The surface covered by the binder, a nanobody, lay across several β-strands and adjoining loops of acylphosphatase from Thermodesulfobium, where charged side chains mingled with aromatic and aliphatic ones. All structures and binding effects were computed, and none was measured.

Target sequence: MTLYAKVIGKVQGVYFRAFTQKIARELDLRGTVRNLSDGSVEVVAVGEEEKINKLIKELKKGSPGSKVIDIEIKKDKHDLDFEDFKIVY

Starting nanobody: EVQLVESGGGLVQAGGSLRLSCAASGRTSRIQAMGWFRQAPGKERTFVARIYVPVGYTYYADSVKGRFTISRDNAKNTVYLQMNSLKPEDTAIYYCAALRPDGNIDDYDYWGQGTQVTVSS

This is the structural model for those sequences.
């Protein structure tokens, strides 16, 4: 399963990407996390649906300094070919 | 390797519509997103729109939001840009681009050769 999530709020400059990478790796998810120019954070995750749903719960909580206002979510049954979970630009 | 081929450019009157196509071939299983950029004469290339694979999430520059629609035919690895309500300031070379999973959002990994769009007043 592939997740796309756009996290909206006070989510840049608050260690949100590092927070996301740590959790995704603990859940055995592959993918990427990046800051977007509009101030949001983009998360792409590939793995088991149960683990993806747990990641979504953690993204809603956010990192200690963050304030998550909204998350735009799309899912697809197909997997992308990711090797790890990386912070990217 | 991924190859991108644009088509559908041309001359159109202001207020008109045009549909661009971009066919992807080669190792397309590692494409995270496909999108469109444009470059007006004497200006830097700027983002227009992108669509994420396979989920279909779309993203638009503010200048085209509500007028342009990006879509994808998954079976053909082809992306389309439907451009409505065209304005002279939309005149540019339009480039198709593809982003790998580990790619940089500001510097896509694969680029087409571009297709000219000219909007006359």
């Amino acid at each position: 399963m592939t997740l796309y999530a756009k996290v909206i709020g006070k989510v840049q400059g608050v260690y949100f990407r590092a927070f996301t990478q740590k959790i995704a790796r603990e859940l055995d998810l592959r993918g990427t996390v990046r800051n977007l120019s509009d101030g949001s954070v983009e998360v792409v995750a590939v793995g088991e649906e149960e683990k993806i749903n747990k990641l979504i719960k953690e993204l809603k909580k956010g990192s200690p300094g963050s304030k998550v206002i909204d998350i735009e979510i799309k899912k697809d049954k197909h997997d992308l070919d990711f090797e790890d979970f990386k912070i990217v630009y | 390797e991924v190859q991108l081929v644009e088509s559908g450019g041309g001359l159109v009157q202001a207020g008109g519509s045009l549909r661009l196509s971009c066919a992807a071939s080669g190792r397309t299983s590692r494409i995270q997103a496909m999108g469109w950029f444009r470059q007006a004469p004497g200006k830097e290339r700027t983002f227009v729109a992108r669509i994420y694979v396979p989920v279909g999430y779309t993203y638009y520059a503010d200048s085209v939001k509500g007028r342009f629609t990006i879509s994808r035919d998954n079976a053909k690895n082809t992306v389309y840009l439907q451009m409505n309500s065209l304005k002279p300031e939309d005149t540019a070379i339009y480039y198709c681009a593809a982003l790998r999973p580990d790619g940089n959002i500001d510097d896509y990994d694969y680029w087409g050769q571009g297709t000219q769009v000219t909007v006359s007043s």

Residues were numbered sequentially along each chain, without an antibody numbering scheme, and all mutations were in the binder. In the starting model, CDR1 reached target Asp81 through Arg30, and target Thr32 and Arg34 through Gln32. CDR2 lay over the strands bearing target Tyr4, Glu42 and Lys74, while CDR3 met target Arg34, Phe82 and Tyr89. Each candidate was built on the running best, initially this starting design, and compared with it.

R50S, G56D and P101Y, when placed in the running best, shifted predicted binding very unfavorably. Binder Arg50 and Gly56 had only grazed target Leu36 and Lys74, respectively, whereas Pro101 had rested against target Phe82. Exchanging proline for a bulky tyrosine may have disturbed the shape of CDR3, but the candidate could not be placed reliably on the target, and the cause remained open.

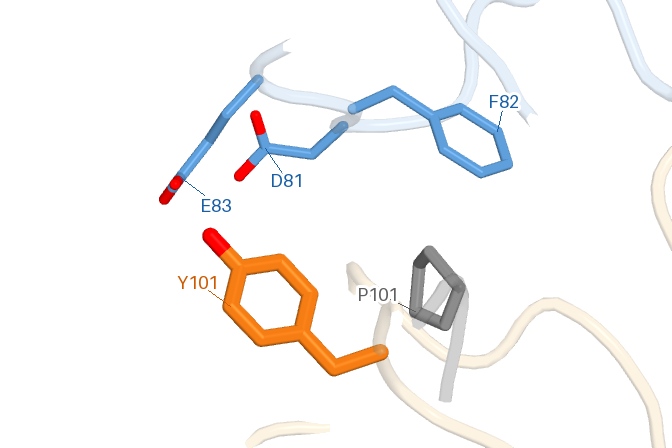
P101Y, laid onto the earlier design's pose near target Asp81, Phe82 and Glu83, with the old side chain gray, the new one orange and target residues blue. The close-ups each come from a single predicted structure, whose polar contacts are dashed; some don't hold up in repeat predictions, and the text doesn't count them.

Put simply, Y57W and I105G made the modelled binder stick less tightly. Binder Tyr57 had lain against target Tyr4, Glu72 and Lys74 and hydrogen-bonded to Glu72. Binder Ile105 had touched target Arg34 and Tyr89, pairing backbones with the latter. The mutations removed a hydroxyl and a hydrophobic side chain, either of which may have mattered in this arrangement, although the new geometry was uncertain.

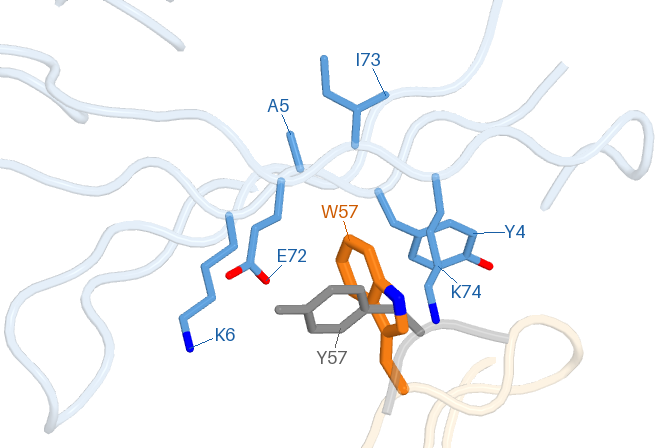
Y57W beside target Tyr4, Lys6, Glu72 and Lys74.

Y57I and G103Q likely made a looser binder than the running best, according to the prediction. Isoleucine could not reproduce the hydrogen bond from binder Tyr57 to target Glu72, and glutamine added bulk where the backbone of binder Gly103 had bonded to target Arg34. No dependable complex emerged to distinguish these effects, and the starting design was retained.

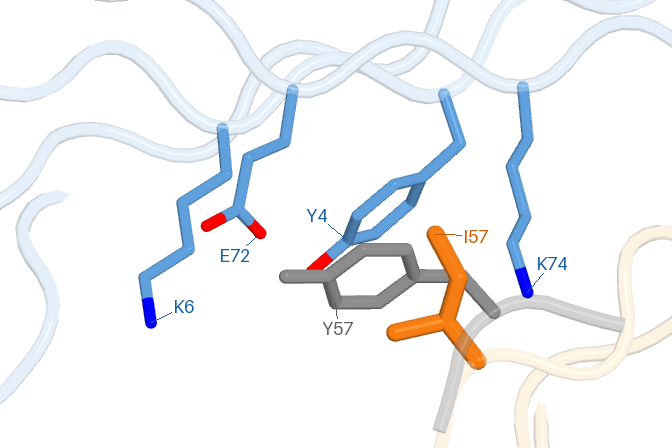
Y57I beside target Tyr4, Lys6, Glu72 and Lys74.

Probably, P54G, V55L and I105G left the nanobody binding more tightly, in a model where it also shifted on the target. Binder Pro54 had sat against target Thr2, Asp76, His78 and Leu80; the more flexible Gly54 instead formed a backbone hydrogen bond to target Lys74. Binder Leu55 kept valine's contacts with target Tyr4 and Lys74, exchanging Thr2 and Lys75 for Lys6. Its longer side chain plausibly suited the tyrosine ring and the hydrocarbon stems of the lysines. Binder Gly105 retained only a faint contact with target Tyr89.

Elsewhere, binder Ser29 gained hydrogen bonds to target Asp81, including one between backbones, and binder Gln32 settled against target Phe82. Binder Arg30 lost its salt bridge to Asp81, Gln32 its bond to target Arg34, and Tyr52 its contact with target Tyr4. The gain seemed to belong to the rearrangement as a whole, and all three mutations were carried forward.

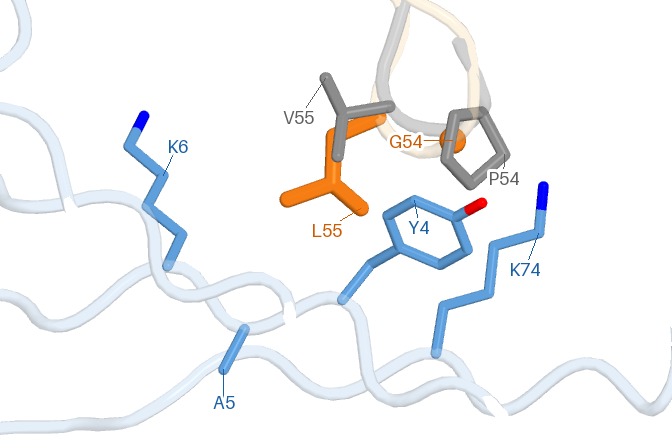
V55L and P54G near target Tyr4, Ala5, Lys6 and Lys74, with the old binder laid onto the new pose.

Introduced into the running best, Y57G and G105F moved predicted binding sharply in the unfavorable direction. After the shift, binder Tyr57 had covered target Lys6, Leu36 and Glu42, which glycine had no side chain to do. Phenylalanine also put a large ring where binder Gly105 had skimmed target Tyr89. Lost packing and crowding were both plausible, but the model settled on no clear arrangement.

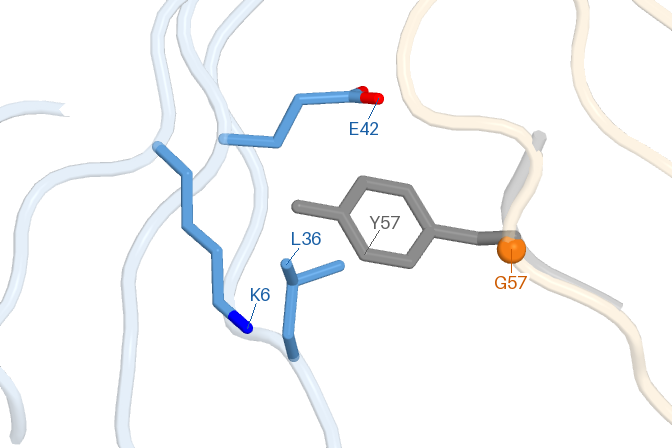
Y57G, laid onto the earlier design's pose beside target Lys6, Leu36 and Glu42.

In simple terms, M34I and Y57W made the binder stick more tightly in the model. Binder position 34 had no persistent target contact as either methionine or isoleucine, so any contribution was presumably indirect. Binder Trp57 lay against target Leu36 and Asp38, where tyrosine had met Lys6, Leu36 and Glu42, and binder Leu55 lost contact with target Lys74. The broad indole may have suited the hydrophobic Leu36. Y57W had earlier been part of an unfavorable pair, suggesting that its value depended on the shifted interface or the accompanying mutation. Both mutations were kept.

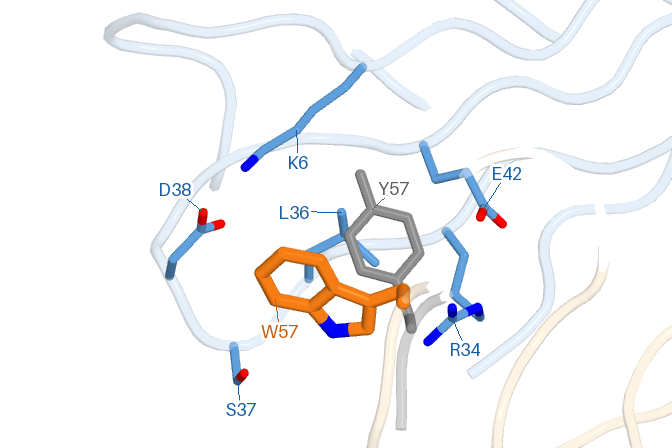
Y57W beside target Lys6, Arg34, Leu36, Asp38 and Glu42.

S29A, V53F and G54N likely made a much looser binder, as computed against the running best. Alanine lacked the hydroxyl that binder Ser29 had offered target Asp81. Phenylalanine enlarged binder Val53 where it met target Tyr4, and asparagine may have restricted the backbone through which binder Gly54 bonded to target Lys74. Without a trustworthy complex, these explanations remained conjectures.

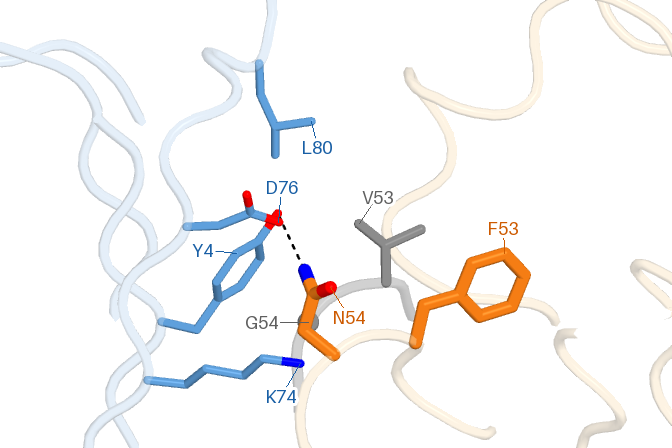
G54N and V53F near target Tyr4, Lys74, Asp76 and Leu80.

V53N and D102L probably left the nanobody binding far less tightly, by the model's estimate. Binder Val53 had offered a nonpolar surface to target Tyr4, and binder Asp102 had lain against target Phe82 and Lys86. The pair put a polar group against the tyrosine ring and removed a negative charge beside the lysine. Either could have been costly, though no reliable placement was found.

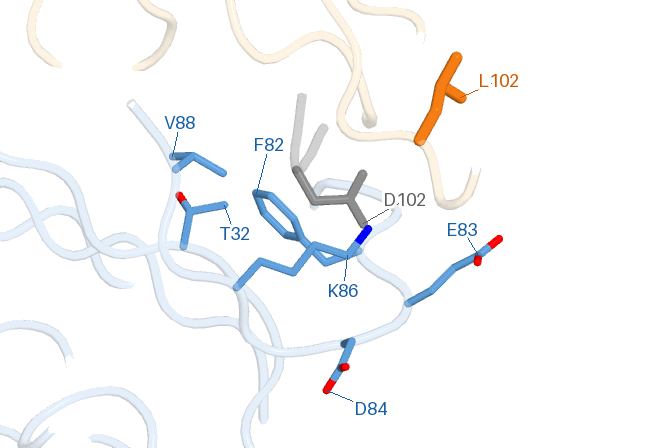
D102L, laid onto the earlier design's pose near target Phe82, Glu83, Asp84 and Lys86.

T28L, N104V and G105L, once placed in the running best, shifted predicted binding strongly for the worse. Binder Thr28 had only brushed target His78 and Leu80. Binder Asn104 had hydrogen-bonded to the backbone of target Tyr89, with Gly105 alongside. Valine had no polar side chain for that bond, and leucine may have crowded the site, but the resulting geometry was unresolved.

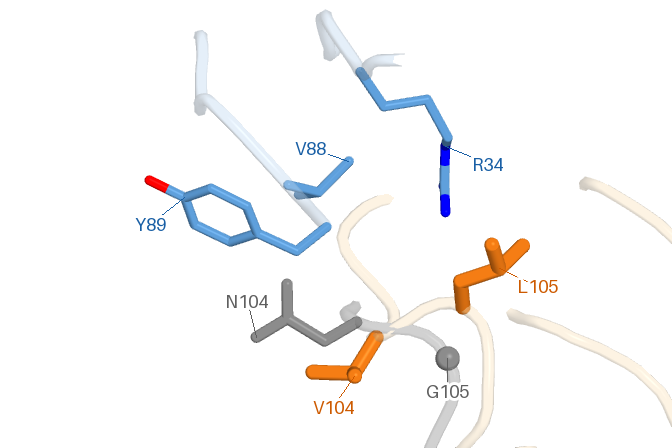
N104V and G105L near target Arg34, Val88 and Tyr89.

Put simply, T28S, S29E and G54E were predicted to make the binder stick much less tightly. The change at the lightly engaged binder Thr28 was conservative. Glutamate at position 29, however, replaced a hydrogen-bond partner of target Asp81 with a like charge, and glutamate at 54 replaced the glycine bonded to target Lys74. Repulsion and reduced backbone freedom were possible causes, with no credible complex to confirm them.

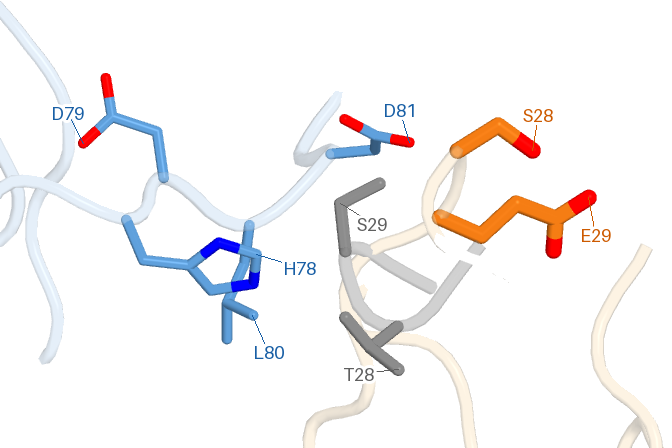
S29E and T28S, laid onto the earlier design's pose near target His78, Asp79, Leu80 and Asp81.

Y59E, D102N and G103R likely made a tighter binder, judging by the computed comparison with the running best. Binder Tyr59 had hydrogen-bonded to target Arg34, whereas Glu59 merely grazed target Ser37. Binder Asn102 kept aspartate's contacts with target Phe82 and Lys86 and added hydrogen bonds to the backbones of target Gly31 and Glu83. Unlike a carboxylate, its amide could donate to backbone carbonyls, and it carried no charge to repel the acidic target loop.

Binder Arg103 bonded to target Arg34 through its backbone, where glycine had only skimmed target Val88. Binder Gly105 gained a backbone pairing with target Tyr89, and binder Arg30 exchanged its bond to the backbone of target Asp81 for a salt bridge with that residue. Better anchoring of CDR3 was a reasonable explanation, although no mutation was isolated. All three were carried forward.

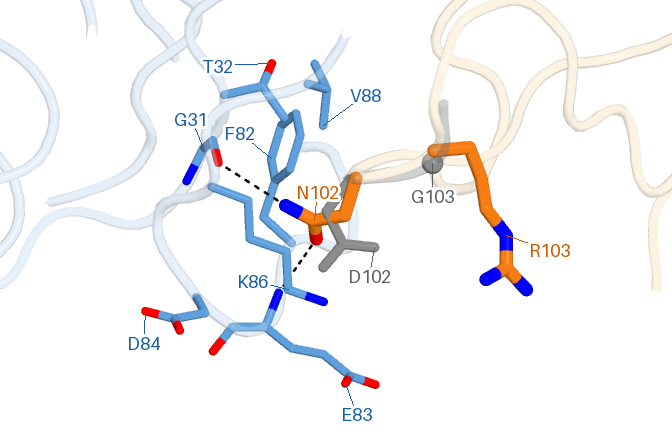
D102N and G103R near target Gly31, Phe82, Glu83, Lys86 and Val88.

Probably, R27F, N102I and G105S left the modelled nanobody binding much less tightly. Phenylalanine could not maintain the salt bridge from binder Arg27 to target Asp81, nor isoleucine the side-chain hydrogen bonding of binder Asn102. Serine may also have altered the backbone pairing between binder Gly105 and target Tyr89. The candidate's position on the target could not be established.

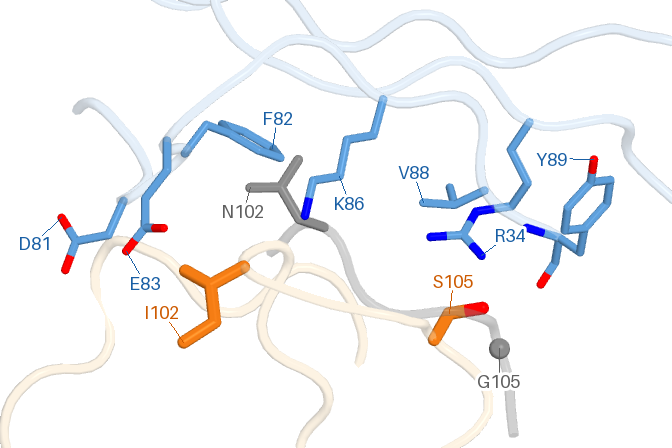
N102I and G105S, laid onto the earlier design's pose near target Arg34, Phe82, Glu83, Lys86 and Tyr89.

Added to the running best, P101E, R103Y and G105W gave a large unfavorable shift in predicted binding. Binder Pro101 had nestled against target Asp81 and Phe82, so glutamate brought a negative charge to an acidic loop. Large aromatics replaced binder Arg103 and Gly105, whose backbones had bonded to target Arg34 and Tyr89. Repulsion or distortion of CDR3 could have followed, but no convincing complex was obtained.

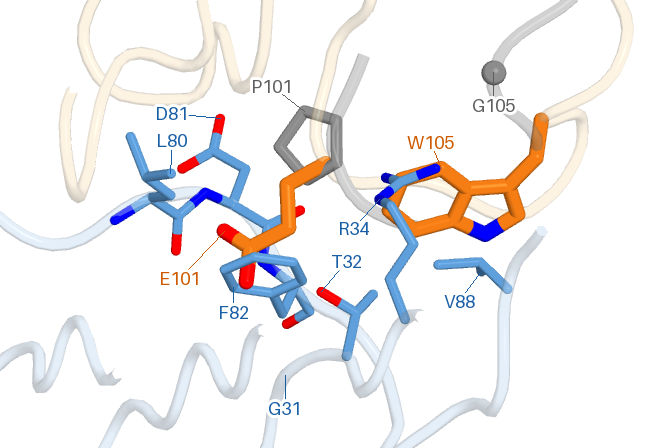
G105W and P101E, laid onto the earlier design's pose near target Arg34, Asp81, Phe82 and Val88.

Simply stated, R30F, L55M and E59D made the binder stick less tightly in the prediction. Binder Phe30 still touched target Asp81 but lacked arginine's salt bridge. Binder Met55 kept leucine's contacts with target Tyr4 and Glu72 while exchanging Ala5 and Lys6 for Lys74. Binder Asp59 hydrogen-bonded to target Ser37, which glutamate had only brushed, and binder Trp57 traded target Asp38 for Glu42. The new hydrogen bond apparently did not compensate for the lost charge pair or the altered packing.

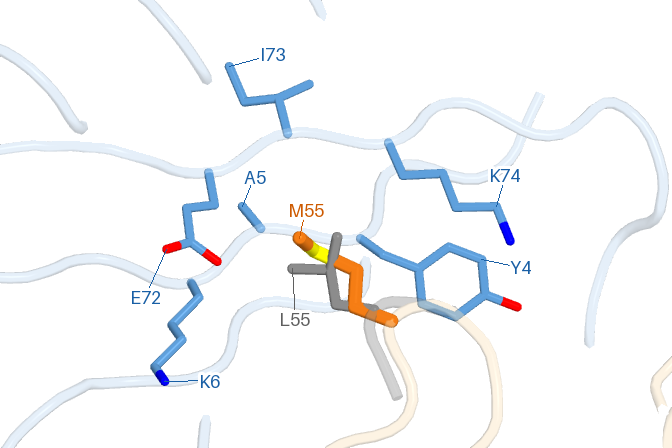
L55M beside target Tyr4, Ala5, Lys6, Glu72 and Lys74.

V53L, G54T and G105D likely made a far looser binder than the running best, as modelled. Leucine lengthened binder Val53 against target Tyr4, while threonine and aspartate replaced glycines whose backbones had bonded to target Lys74 and Tyr89. Proline and isoleucine had occupied those glycine positions in the starting arrangement, so any need for glycine was probably specific to the shifted one. The new contacts could not be determined.

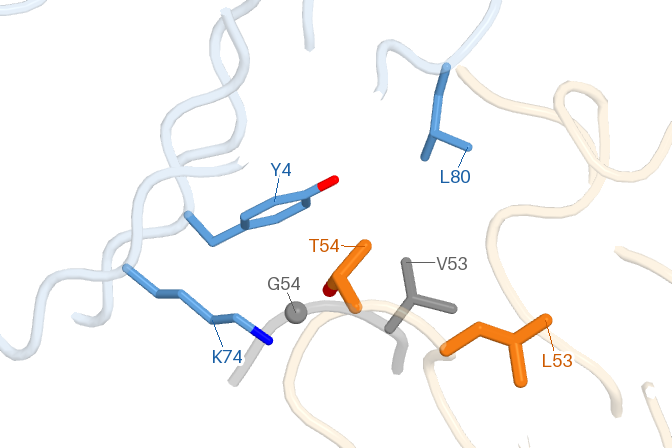
G54T and V53L near target Tyr4, Lys74 and Leu80.

Y52D, L55V and R103Q probably left the nanobody binding far less tightly, according to the computation. Aspartate removed the ring that binder Tyr52 had laid against target Arg34. Valine shortened binder Leu55, which had spanned target Tyr4, Ala5, Lys6 and Glu72. Binder Arg103 had bonded through its backbone, so its contacts did not explain any cost of glutamine. Reduced CDR2 packing was plausible, although the complex was poorly defined.

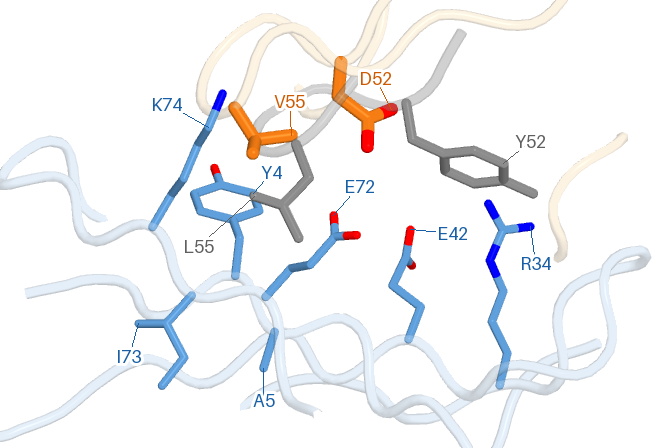
L55V and Y52D near target Tyr4, Ala5, Arg34, Glu42 and Glu72.

Y52W, W57L and N102R, when placed in the running best, shifted predicted binding very unfavorably. Tryptophan enlarged binder Tyr52 beside target Arg34, and leucine offered less surface than binder Trp57 had spread over target Lys6, Leu36 and Asp38. Arginine put a long cation near target Lys86, in place of the compact amide of binder Asn102. No firm placement was available to separate these possible costs.

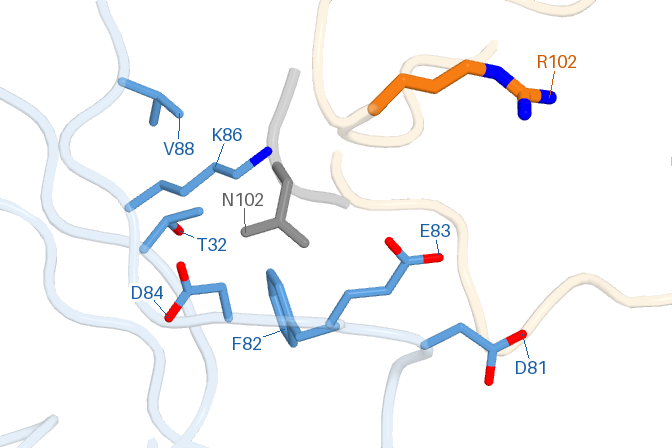
N102R, laid onto the earlier design's pose near target Phe82, Glu83, Asp84 and Lys86.

The best design overall therefore carried M34I, P54G, V55L, Y57W, Y59E, D102N, G103R and I105G. Its interface was modelled with confidence, and its predicted binding was far better than that of the starting nanobody.

Final nanobody: EVQLVESGGGLVQAGGSLRLSCAASGRTSRIQAIGWFRQAPGKERTFVARIYVGLGWTEYADSVKGRFTISRDNAKNTVYLQMNSLKPEDTAIYYCAALRPNRNGDDYDYWGQGTQVTVSS

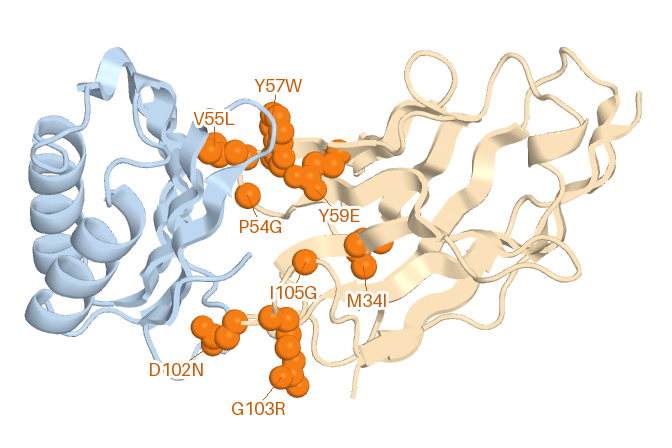
The whole final complex, with the target pale blue, the binder pale orange and side chains that differ from the start as orange spheres.

Because mutations were always tested in groups, preferences at individual positions remained inferences. In CDR1, the predictions favored positive charges and a small hydrogen-bond donor around target Asp81, supplied by binder Arg27, Arg30 and Ser29, with Gln32 reaching target Thr32 and Phe82. In CDR2, they favored aliphatic Val53 and Leu55 over target Tyr4, a flexible Gly54 bonded to target Lys74, and aromatic Tyr52 and Trp57 against target Arg34 and Leu36, respectively. In CDR3, they favored Pro101 against target Phe82, neutral amides at 102 and 104 to engage the target's backbone, and a main chain at 103 and 105 able to reach target Arg34 and Tyr89.

The predictions argued against combinations that placed acids or removed positive charges near target Asp81, stripped the aromatic ring from binder position 52 or 57, replaced the amides at 102 and 104 with hydrophobic groups, or, in the shifted arrangement, added side chains to Gly54 and Gly105.